How does a binder hold a helical surface on which greasy and polar side chains lie side by side? Covering the leucines buries hydrocarbon, but it can also strip water from neighbouring charges and amides, which then need new partners. Replication factor A protein 3 from Chytridiomycetes poses this problem to a nanobody.

Target: MNTPRVNSELIGNFKGKTVRIVGRVLSSMEDGTTILESSDGGQVKVKLTSTNGFQQDLYVEVIGKVESDMSIIESSTVEFGDAMDIDSYNKMVLLSLQFPDLF

Starting nanobody: QVQLQESGGGLVQAGGSLRLSCAASGNNFRTLVFGWYRQAPGKERELVAGIIDEDFTVYADSVKGRFTISRDNAKNTVYLQMNSLKPEDTAVYYCAVLVLPRGSGGYFYDYWGQGTQVTVSS

Modelled complex:
Amino acid sequence: MNTPRVNSELIGNFKGKTVRIVGRVLSSMEDGTTILESSDGGQVKVKLTSTNGFQQDLYVEVIGKVESDMSIIESSTVEFGDAMDIDSYNKMVLLSLQFPDLF
Amino acid sequence: QVQLQESGGGLVQAGGSLRLSCAASGNNFRTLVFGWYRQAPGKERELVAGIIDEDFTVYADSVKGRFTISRDNAKNTVYLQMNSLKPEDTAVYYCAVLVLPRGSGGYFYDYWGQGTQVTVSS
């Protein structure tokens, strides 16, 4: 089962669906509200369900359901650390949407 | 709405070359990905080449080293230079584009050309 990769400007087609997004943590609040800088530079709100937050400036992958307001309700995460070639990741997001069988 | 205009197909002998063009026209959209696909009789449509910017390209293994994708962002046009053509390259070639229209509310769309026939004779 392939979970589509998205970024902030491409998330609208996936309302009600589970997606995969990678971004840099800009803030993470006690109530689980987390803001990611997505691979395209835009911001995405993520509501954490199983953890109490991330360190600022870490790169994380979030899998979760897209809500009607474009926020994501998180179901799982992976931390990637403090460095990532995010520009190359964004190109892979774009290619994965047009060529889903290759990803 | 986005319109795609494909050109450059035709009949060519094996070993020959063709250059396909696809221009995306219309207003108020960003073009995110251009791609070339092909479909031979009795086969599924397959990726040939894709390009995001002038530097980031992908190719099917069957065409690497023979085909080159490029784009002209000012003309919003993608090209496929096909060299050393083989009979197995015979197919209808489709231009496809992933776009993000301004004012769409963040929704992206695929558009496909009508296809252009490439026939490579022995």
């Amino acid at each position: 089962m392939n979970t589509p990769r998205v970024n902030s400007e491409l998330i609208g087609n996936f309302k009600g669906k589970t997606v995969r997004i990678v971004g840099r943590v800009l803030s993470s609040m006690e109530d689980g509200t987390t803001i990611l800088e997505s691979s395209d530079g835009g911001q995405v709100k993520v509501k954490l369900t199983s953890t109490n937050g991330f360190q600022q400036d870490l790169y994380v992958e979030v899998i979760g359901k897209v809500e009607s307001d474009m926020s994501i309700i998180e179901s799982s995460t992976v931390e990637f650390g403090d460095a990532m070639d995010i520009d190359s990741y964004n190109k892979m997001v774009l290619l994965s949407l047009q060529f889903p069988d290759l990803f | 709405q986005v319109q795609l205009q494909e050109s450059g197909g035709g009949l060519v002998q094996a070993g020959g070359s063709l250059r396909l063009s696809c221009a995306a026209s219309g207003n108020n959209f960003r073009t995110l990905v251009f791609g070339w696909y092909r479909q031979a009789p009795g086969k599924e449509r397959e990726l040939v080449a894709g390009i995001i910017d002038e530097d980031f390209t992908v190719y099917a293994d069957s065409v690497k080293g023979r085909f080159t994708i490029s784009r002209d962002n000012a003309k919003n046009t993608v090209y496929l230079q096909m060299n050393s053509l083989k009979p197995e390259d015979t197919a209808v070639y489709y231009c496809a584009v992933l776009v993000l229209p301004r004012g769409s509310g963040g929704y992206f769309y695929d558009y496909w050309g009508q296809g252009t026939q490439v026939t490579v004779s022995s």

Numbering runs sequentially along each chain, with no antibody scheme. The structures and binding effects described here come from computation, not measurement.

The site spans two helical stretches of the target, around S8 to F14 and S88 to Q98. The nanobody's CDR3 covers the first, CDR2 lies against the second, and CDR1 reaches both. Each mutant is compared with the parent sequence, the best design up to that point.

## L32F

The L32F mutant is predicted to bind less tightly than the parent sequence. In CDR1, L32 rests against the target's L94. With phenylalanine there, no reliable binding geometry emerges, perhaps because a rigid ring fits this leucine contact poorly. L32 stays.

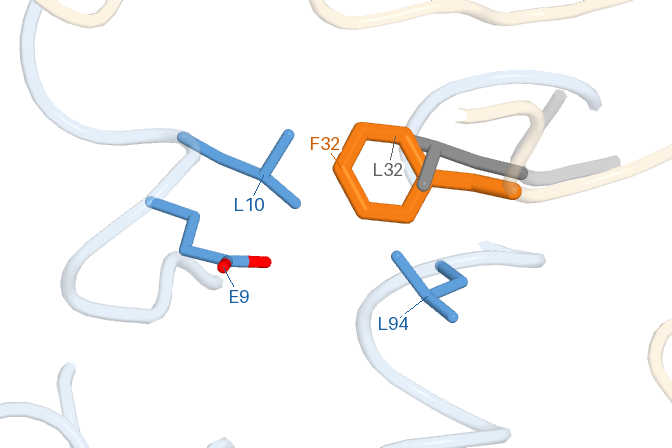
L32F near target E9, L10 and L94, with the old side chain gray, the new one orange and target residues blue. Dashes in these pictures mark polar contacts in a single prediction; only those that persist from model to model count as bonds in the text.

## V33L and F108H

Together, V33L and F108H leave predicted affinity as it is. In CDR1, L33 keeps valine's contacts with target L94 and Q98 and adds L95 and F99. In CDR3, H108 loses phenylalanine's contact with target L97 but stays against L10, N13 and F14, adding hydrogen bonds to N13 and the L10 backbone. Gains and losses may cancel, and neither substitution is kept.

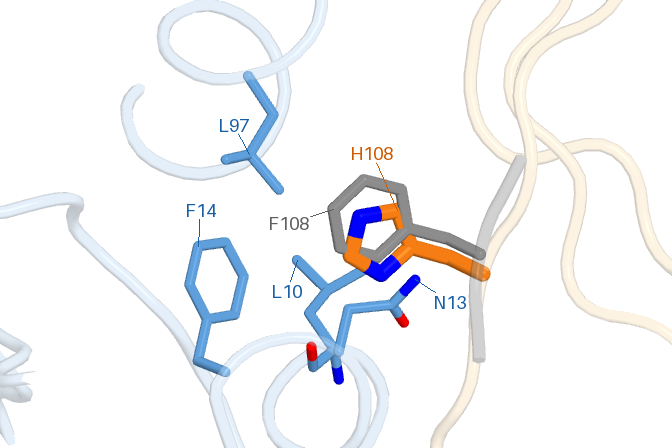
F108H among target L10, N13, F14 and L97.

## F56R

F56R likely makes a poorer binder than the parent, by prediction. The CDR2 phenylalanine lies against target K91 and L95, whereas the arginine mutant cannot be placed with confidence. Replacing a nonpolar ring with a positive charge beside a lysine is plausibly unfavorable. F56 remains.

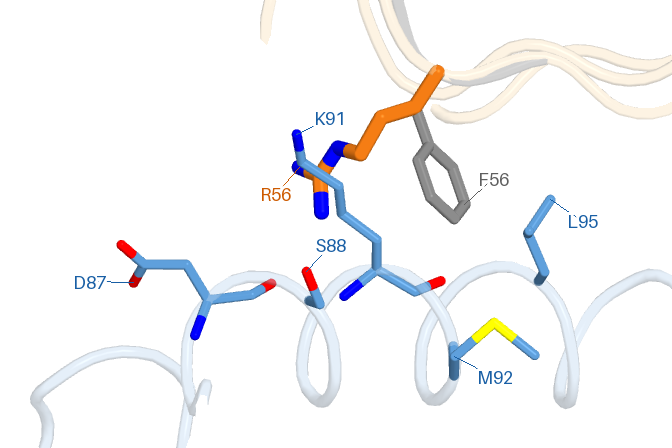
F56R, laid onto the earlier design's pose, near target D87, S88, K91, M92 and L95.

## G106H and D110R

With G106H and D110R, both in CDR3, predicted binding improves. G106 only grazes the target, while H106 hydrogen-bonds to the S8 backbone, contacts E9 and M70, and pairs its own backbone with that of G12. D110 has no lasting partner, while R110 hydrogen-bonds to the target's L97 backbone. The nanobody's A96 also gains a backbone hydrogen bond to target Q98.

Both new side chains can donate hydrogen bonds, which suits exposed carbonyls, though their shares of the gain cannot be separated. Both enter the parent sequence.

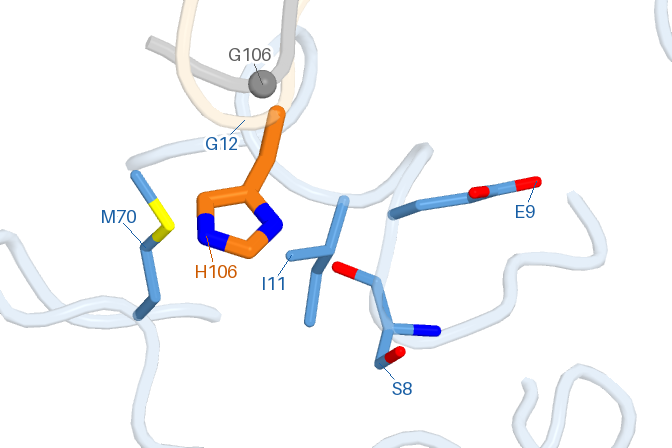
G106H beside target S8, E9, I11, G12 and M70.

## V33I and F108L

The mutant carrying V33I and F108L is predicted to bind far less tightly than the parent. V33 had touched target L94 and Q98, and F108 had nestled among L10, N13, F14 and L97; now no dependable complex is modelled. Leucine may fill the ring's place badly, but isoleucine could also contribute. Both are discarded.

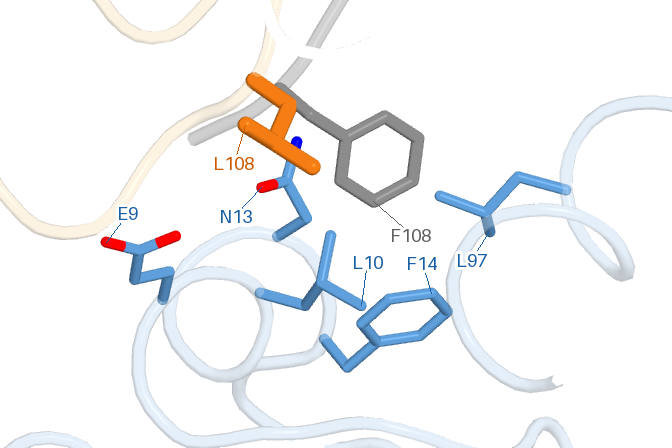
F108L near target E9, L10, N13, F14 and L97.

## V58N

V58N improves predicted affinity. In CDR2, valine sits against target L95, while asparagine merely brushes L95, Q98 and F99. Nearby contacts rearrange: the nanobody's F34 backbone and L47 engage Q98, while its Y37 leaves F99, L47 leaves L102, and A96 loses its bond to Q98. The nanobody may be settling differently, but the contacts do not clearly explain the gain. N58 is carried forward.

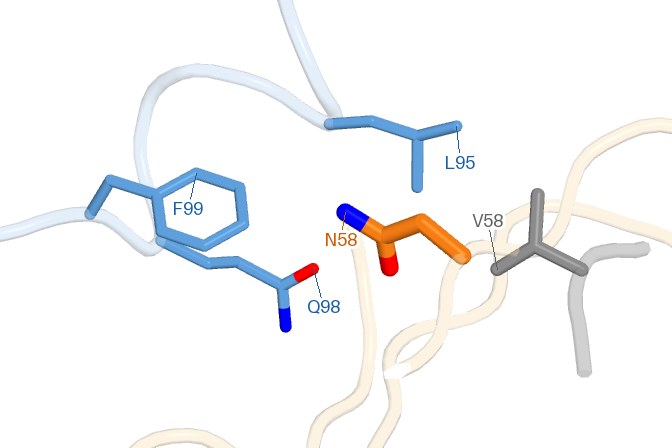
V58N near target L95, Q98 and F99.

## Y107D and F108M

Y107D with F108M is predicted to make a far poorer binder. The parent's Y107 covers target G12, N13 and M70 and hydrogen-bonds to K15, while F108 occupies the patch around F14. The mutant has no trustworthy pose. Losing adjacent CDR3 rings probably removes broad surfaces that a small acid and a flexible chain cannot replace. The parent stands.

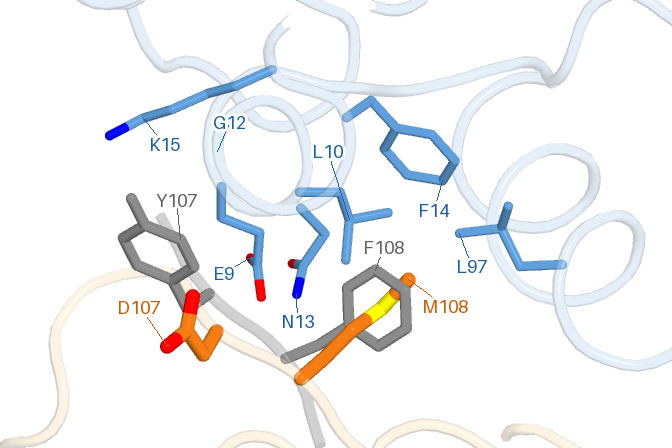
Y107D and F108M near target E9, L10, G12, N13, F14, K15 and L97.

## F56N

With F56N, predicted binding suffers greatly. F56 lies against target S88 and K91 in this parent, and the asparagine mutant finds no convincing placement. Since a neutral amide fares badly too, charge repulsion cannot be the whole story at this position; the ring's cover over the lysine's hydrocarbon stem probably matters. F56 is retained.

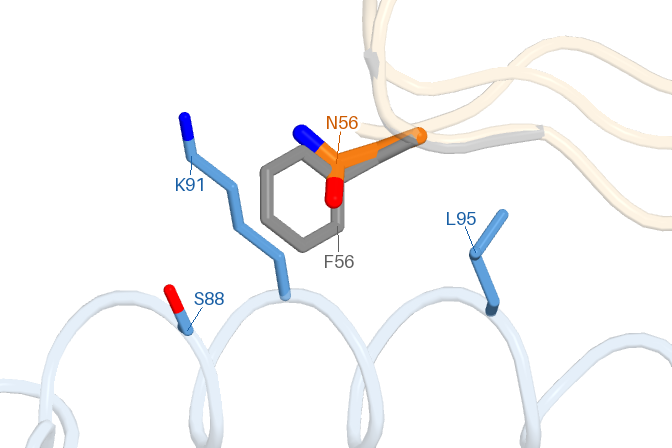
F56N, laid onto the earlier design's pose, near target S88, K91 and L95.

## F34T

The F34T mutant is predicted to bind about as tightly as the parent. F34, in CDR1, meets target Q98 through a backbone hydrogen bond, which fades to a glancing contact with threonine. Neither that bond nor the ring appears essential, but the substitution brings no advantage and is not adopted.

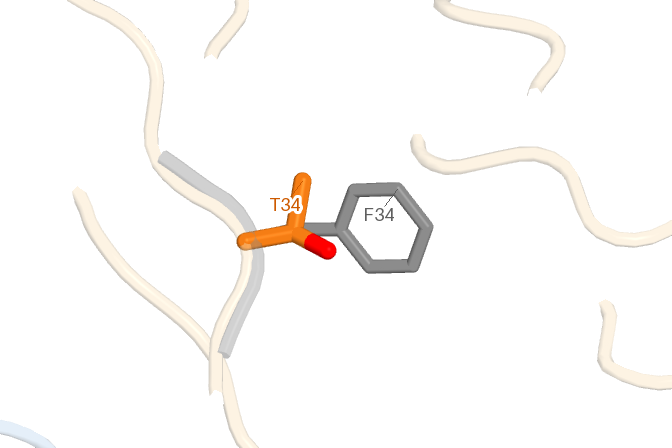
F34T, with no target residue close enough to be drawn.

## R30I, F56L and G105H

Combining R30I, F56L and G105H sharply weakens predicted affinity. In CDR1, isoleucine forfeits arginine's salt bridge to target E9 and finds no regular partner. L56 touches target K91 and L95 instead of S88 and K91, and H105 in CDR3 skims S8 and E9 just as glycine does. The lost charge pair and lost ring are both suspects, and all three substitutions are dropped.

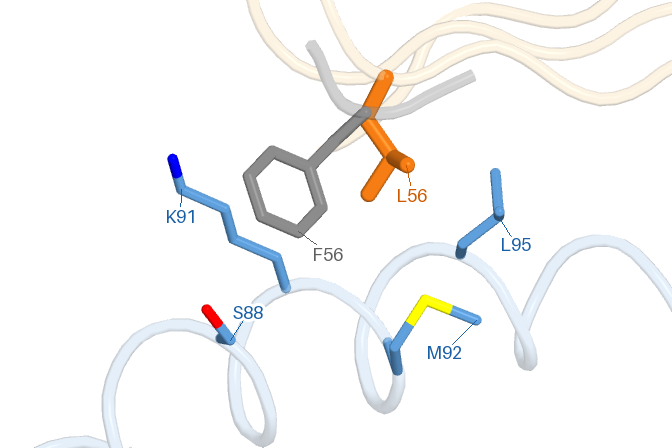
F56L near target S88, K91, M92 and L95.

## L32M, V33A and G35Q

L32M, V33A and G35Q, all in CDR1, likely give a much poorer binder in the model. In the parent, L32 meets target L94, V33 meets Q98, and G35 lies at the edge of Q98's reach. The mutant's position is unresolved. Reshaped nonpolar contacts or crowding by glutamine could be responsible, and none of the three is kept.

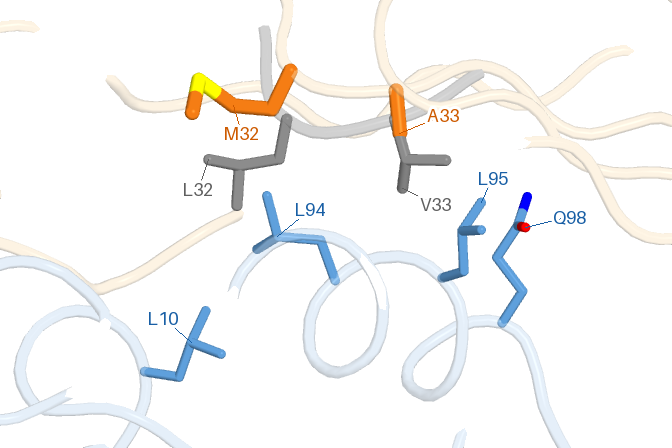
L32M and V33A, laid onto the earlier design's pose, near target L10, L94, L95 and Q98.

## I52V, G105P and F108Y

With I52V, G105P and F108Y, computed binding improves. In CDR2, V52 keeps isoleucine's contacts with target K91, L94 and L95, and the neighbouring D53 now also leans against K91. P105 stays peripheral to target S8 and E9. Y108 preserves phenylalanine's contacts, including the backbone hydrogen bond to N13.

Such similar contacts say little about the gain. Proline may stiffen CDR3, or the smaller valine may let CDR2 sit closer. All three join the parent sequence.

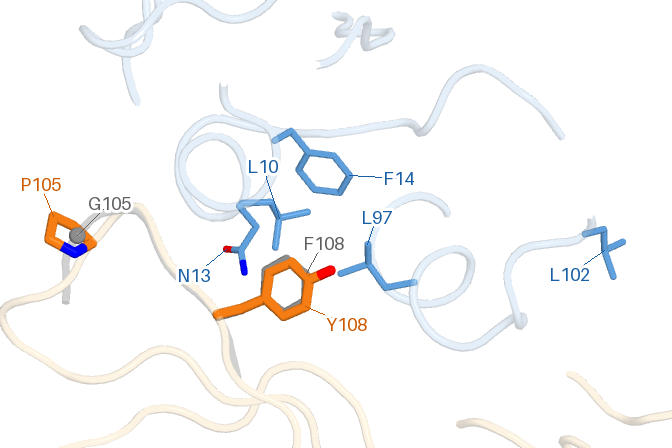
F108Y and G105P, with target L10, N13, F14, L97 and L102.

## Y107G and Y108I

The mutant with Y107G and Y108I is expected to bind far less tightly. Glycine gives up tyrosine's hold on target G12, M70 and K15. I108 retains L10 and the backbone bond to N13 but no longer reaches F14 or L97. The nanobody's H106 also loses S8, G12 and M70, suggesting that the rings help position the loop around them. Both tyrosines stay.

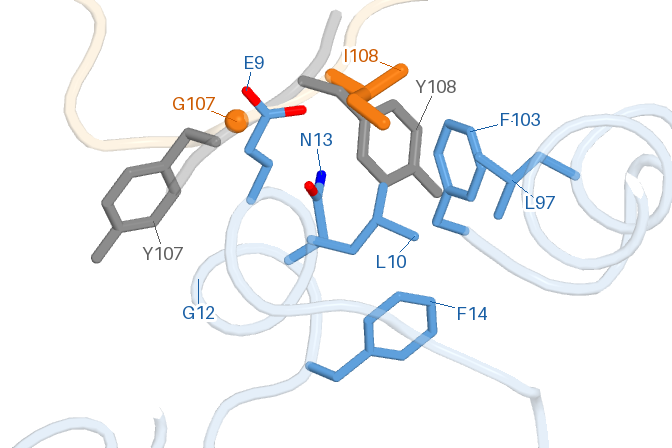
Y107G and Y108I near target E9, L10, G12, N13, F14, L97 and F103.

## H106L and Y107T

H106L with Y107T greatly weakens predicted affinity. L106 keeps the backbone pairing with target G12 and touches E9, but loses the S8 hydrogen bond and M70. T107 only skirts the surface, surrendering M70 and the bond to K15. Elsewhere, the nanobody's Y37 bonds to Q98 and F56 shifts from S88 toward L95, evidently without compensating. The parent is unchanged.

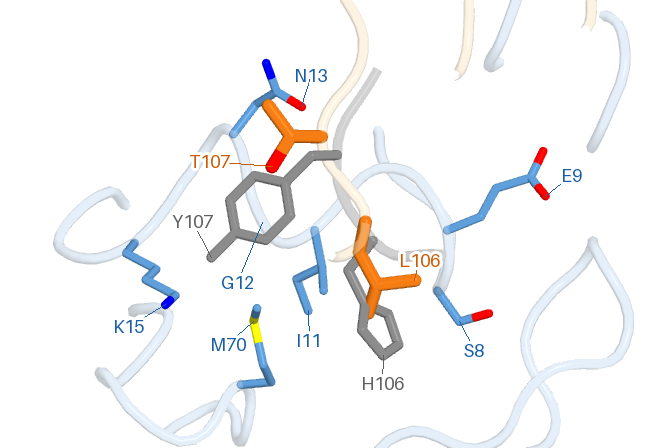
H106L and Y107T near target S8, E9, I11, G12, N13, K15 and M70.

## H106L

H106L alone is predicted to make a far poorer binder. Again the backbone pairing with target G12 survives while the S8 bond and M70 contact disappear; again Y37 gains Q98 and F56 leaves S88. This substitution therefore suffices for a large loss, probably because leucine offers bulk but no side-chain hydrogen bond. H106 is retained.

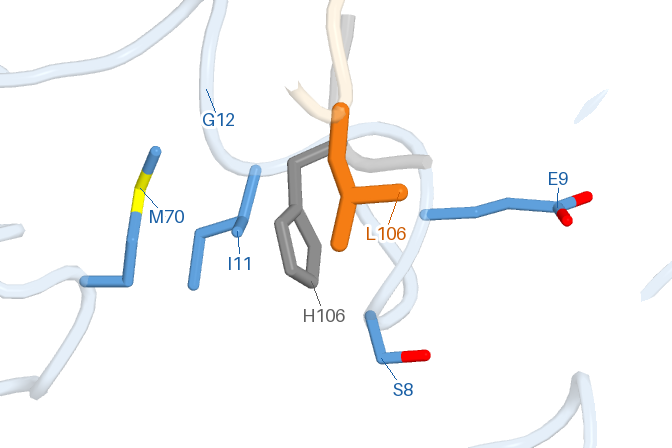
H106L beside target S8, E9, I11, G12 and M70.

## L98K and P105Y

With L98K and P105Y in CDR3, predicted binding suffers badly. The nanobody's L98 rests against target L97, whereas lysine turns to Q98 and hydrogen-bonds to its backbone. Y105 lacks even proline's fleeting contact. The nanobody's L47 regains target L102, but F34 and R110 lose their hydrogen bonds. A charge in a nonpolar contact, or a looser loop, may be the cost. Neither substitution is kept.

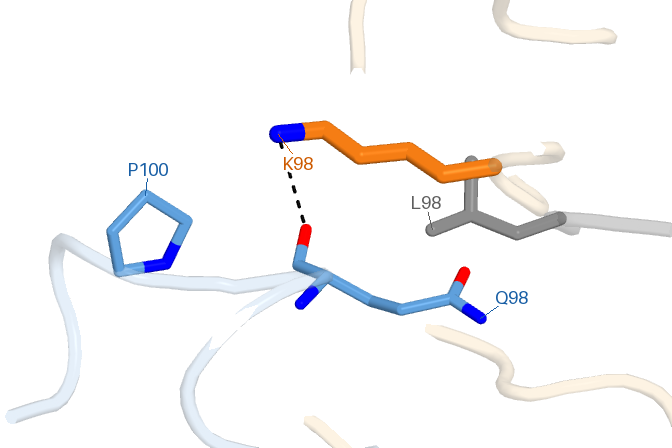
L98K, with the old binder laid onto the new pose, near target Q98 and P100.

## What the target asks of a binder

The best design carries I52V, V58N, G105P, G106H, F108Y and D110R. It is predicted to bind far better than the starting nanobody, and its interface is modelled with moderate confidence.

Final sequence: QVQLQESGGGLVQAGGSLRLSCAASGNNFRTLVFGWYRQAPGKERELVAGIVDEDFTNYADSVKGRFTISRDNAKNTVYLQMNSLKPEDTAVYYCAVLVLPRGSPHYYYRYWGQGTQVTVSS

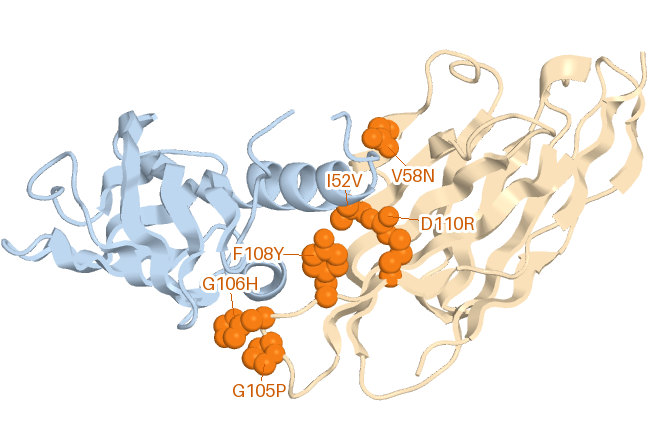
The final complex, with the target pale blue, the nanobody pale orange and side chains that differ from the start as orange spheres.

The predictions favor a CDR3 that combines flat rings with hydrogen-bond donors: histidine at 106 for the target's S8 backbone and M70, tyrosine at 107 across G12 and K15, an aromatic residue at 108 among L10, N13, F14 and L97, and arginine at 110 for the L97 backbone. Along the target's K91 to L97, they favor nonpolar cover from L32, V52, F56 and L98, with polar asparagine at the rim at 58. The nanobody's R30 and D53 pair with the opposite charges of E9 and K91.

The clearest things to avoid are leucine at 106, phenylalanine at 32, and arginine or asparagine at 56. Every mutant lacking a ring at 107 or 108 is also predicted to bind far worse, although those changes, like the ones at 30 and 98, always come with other substitutions.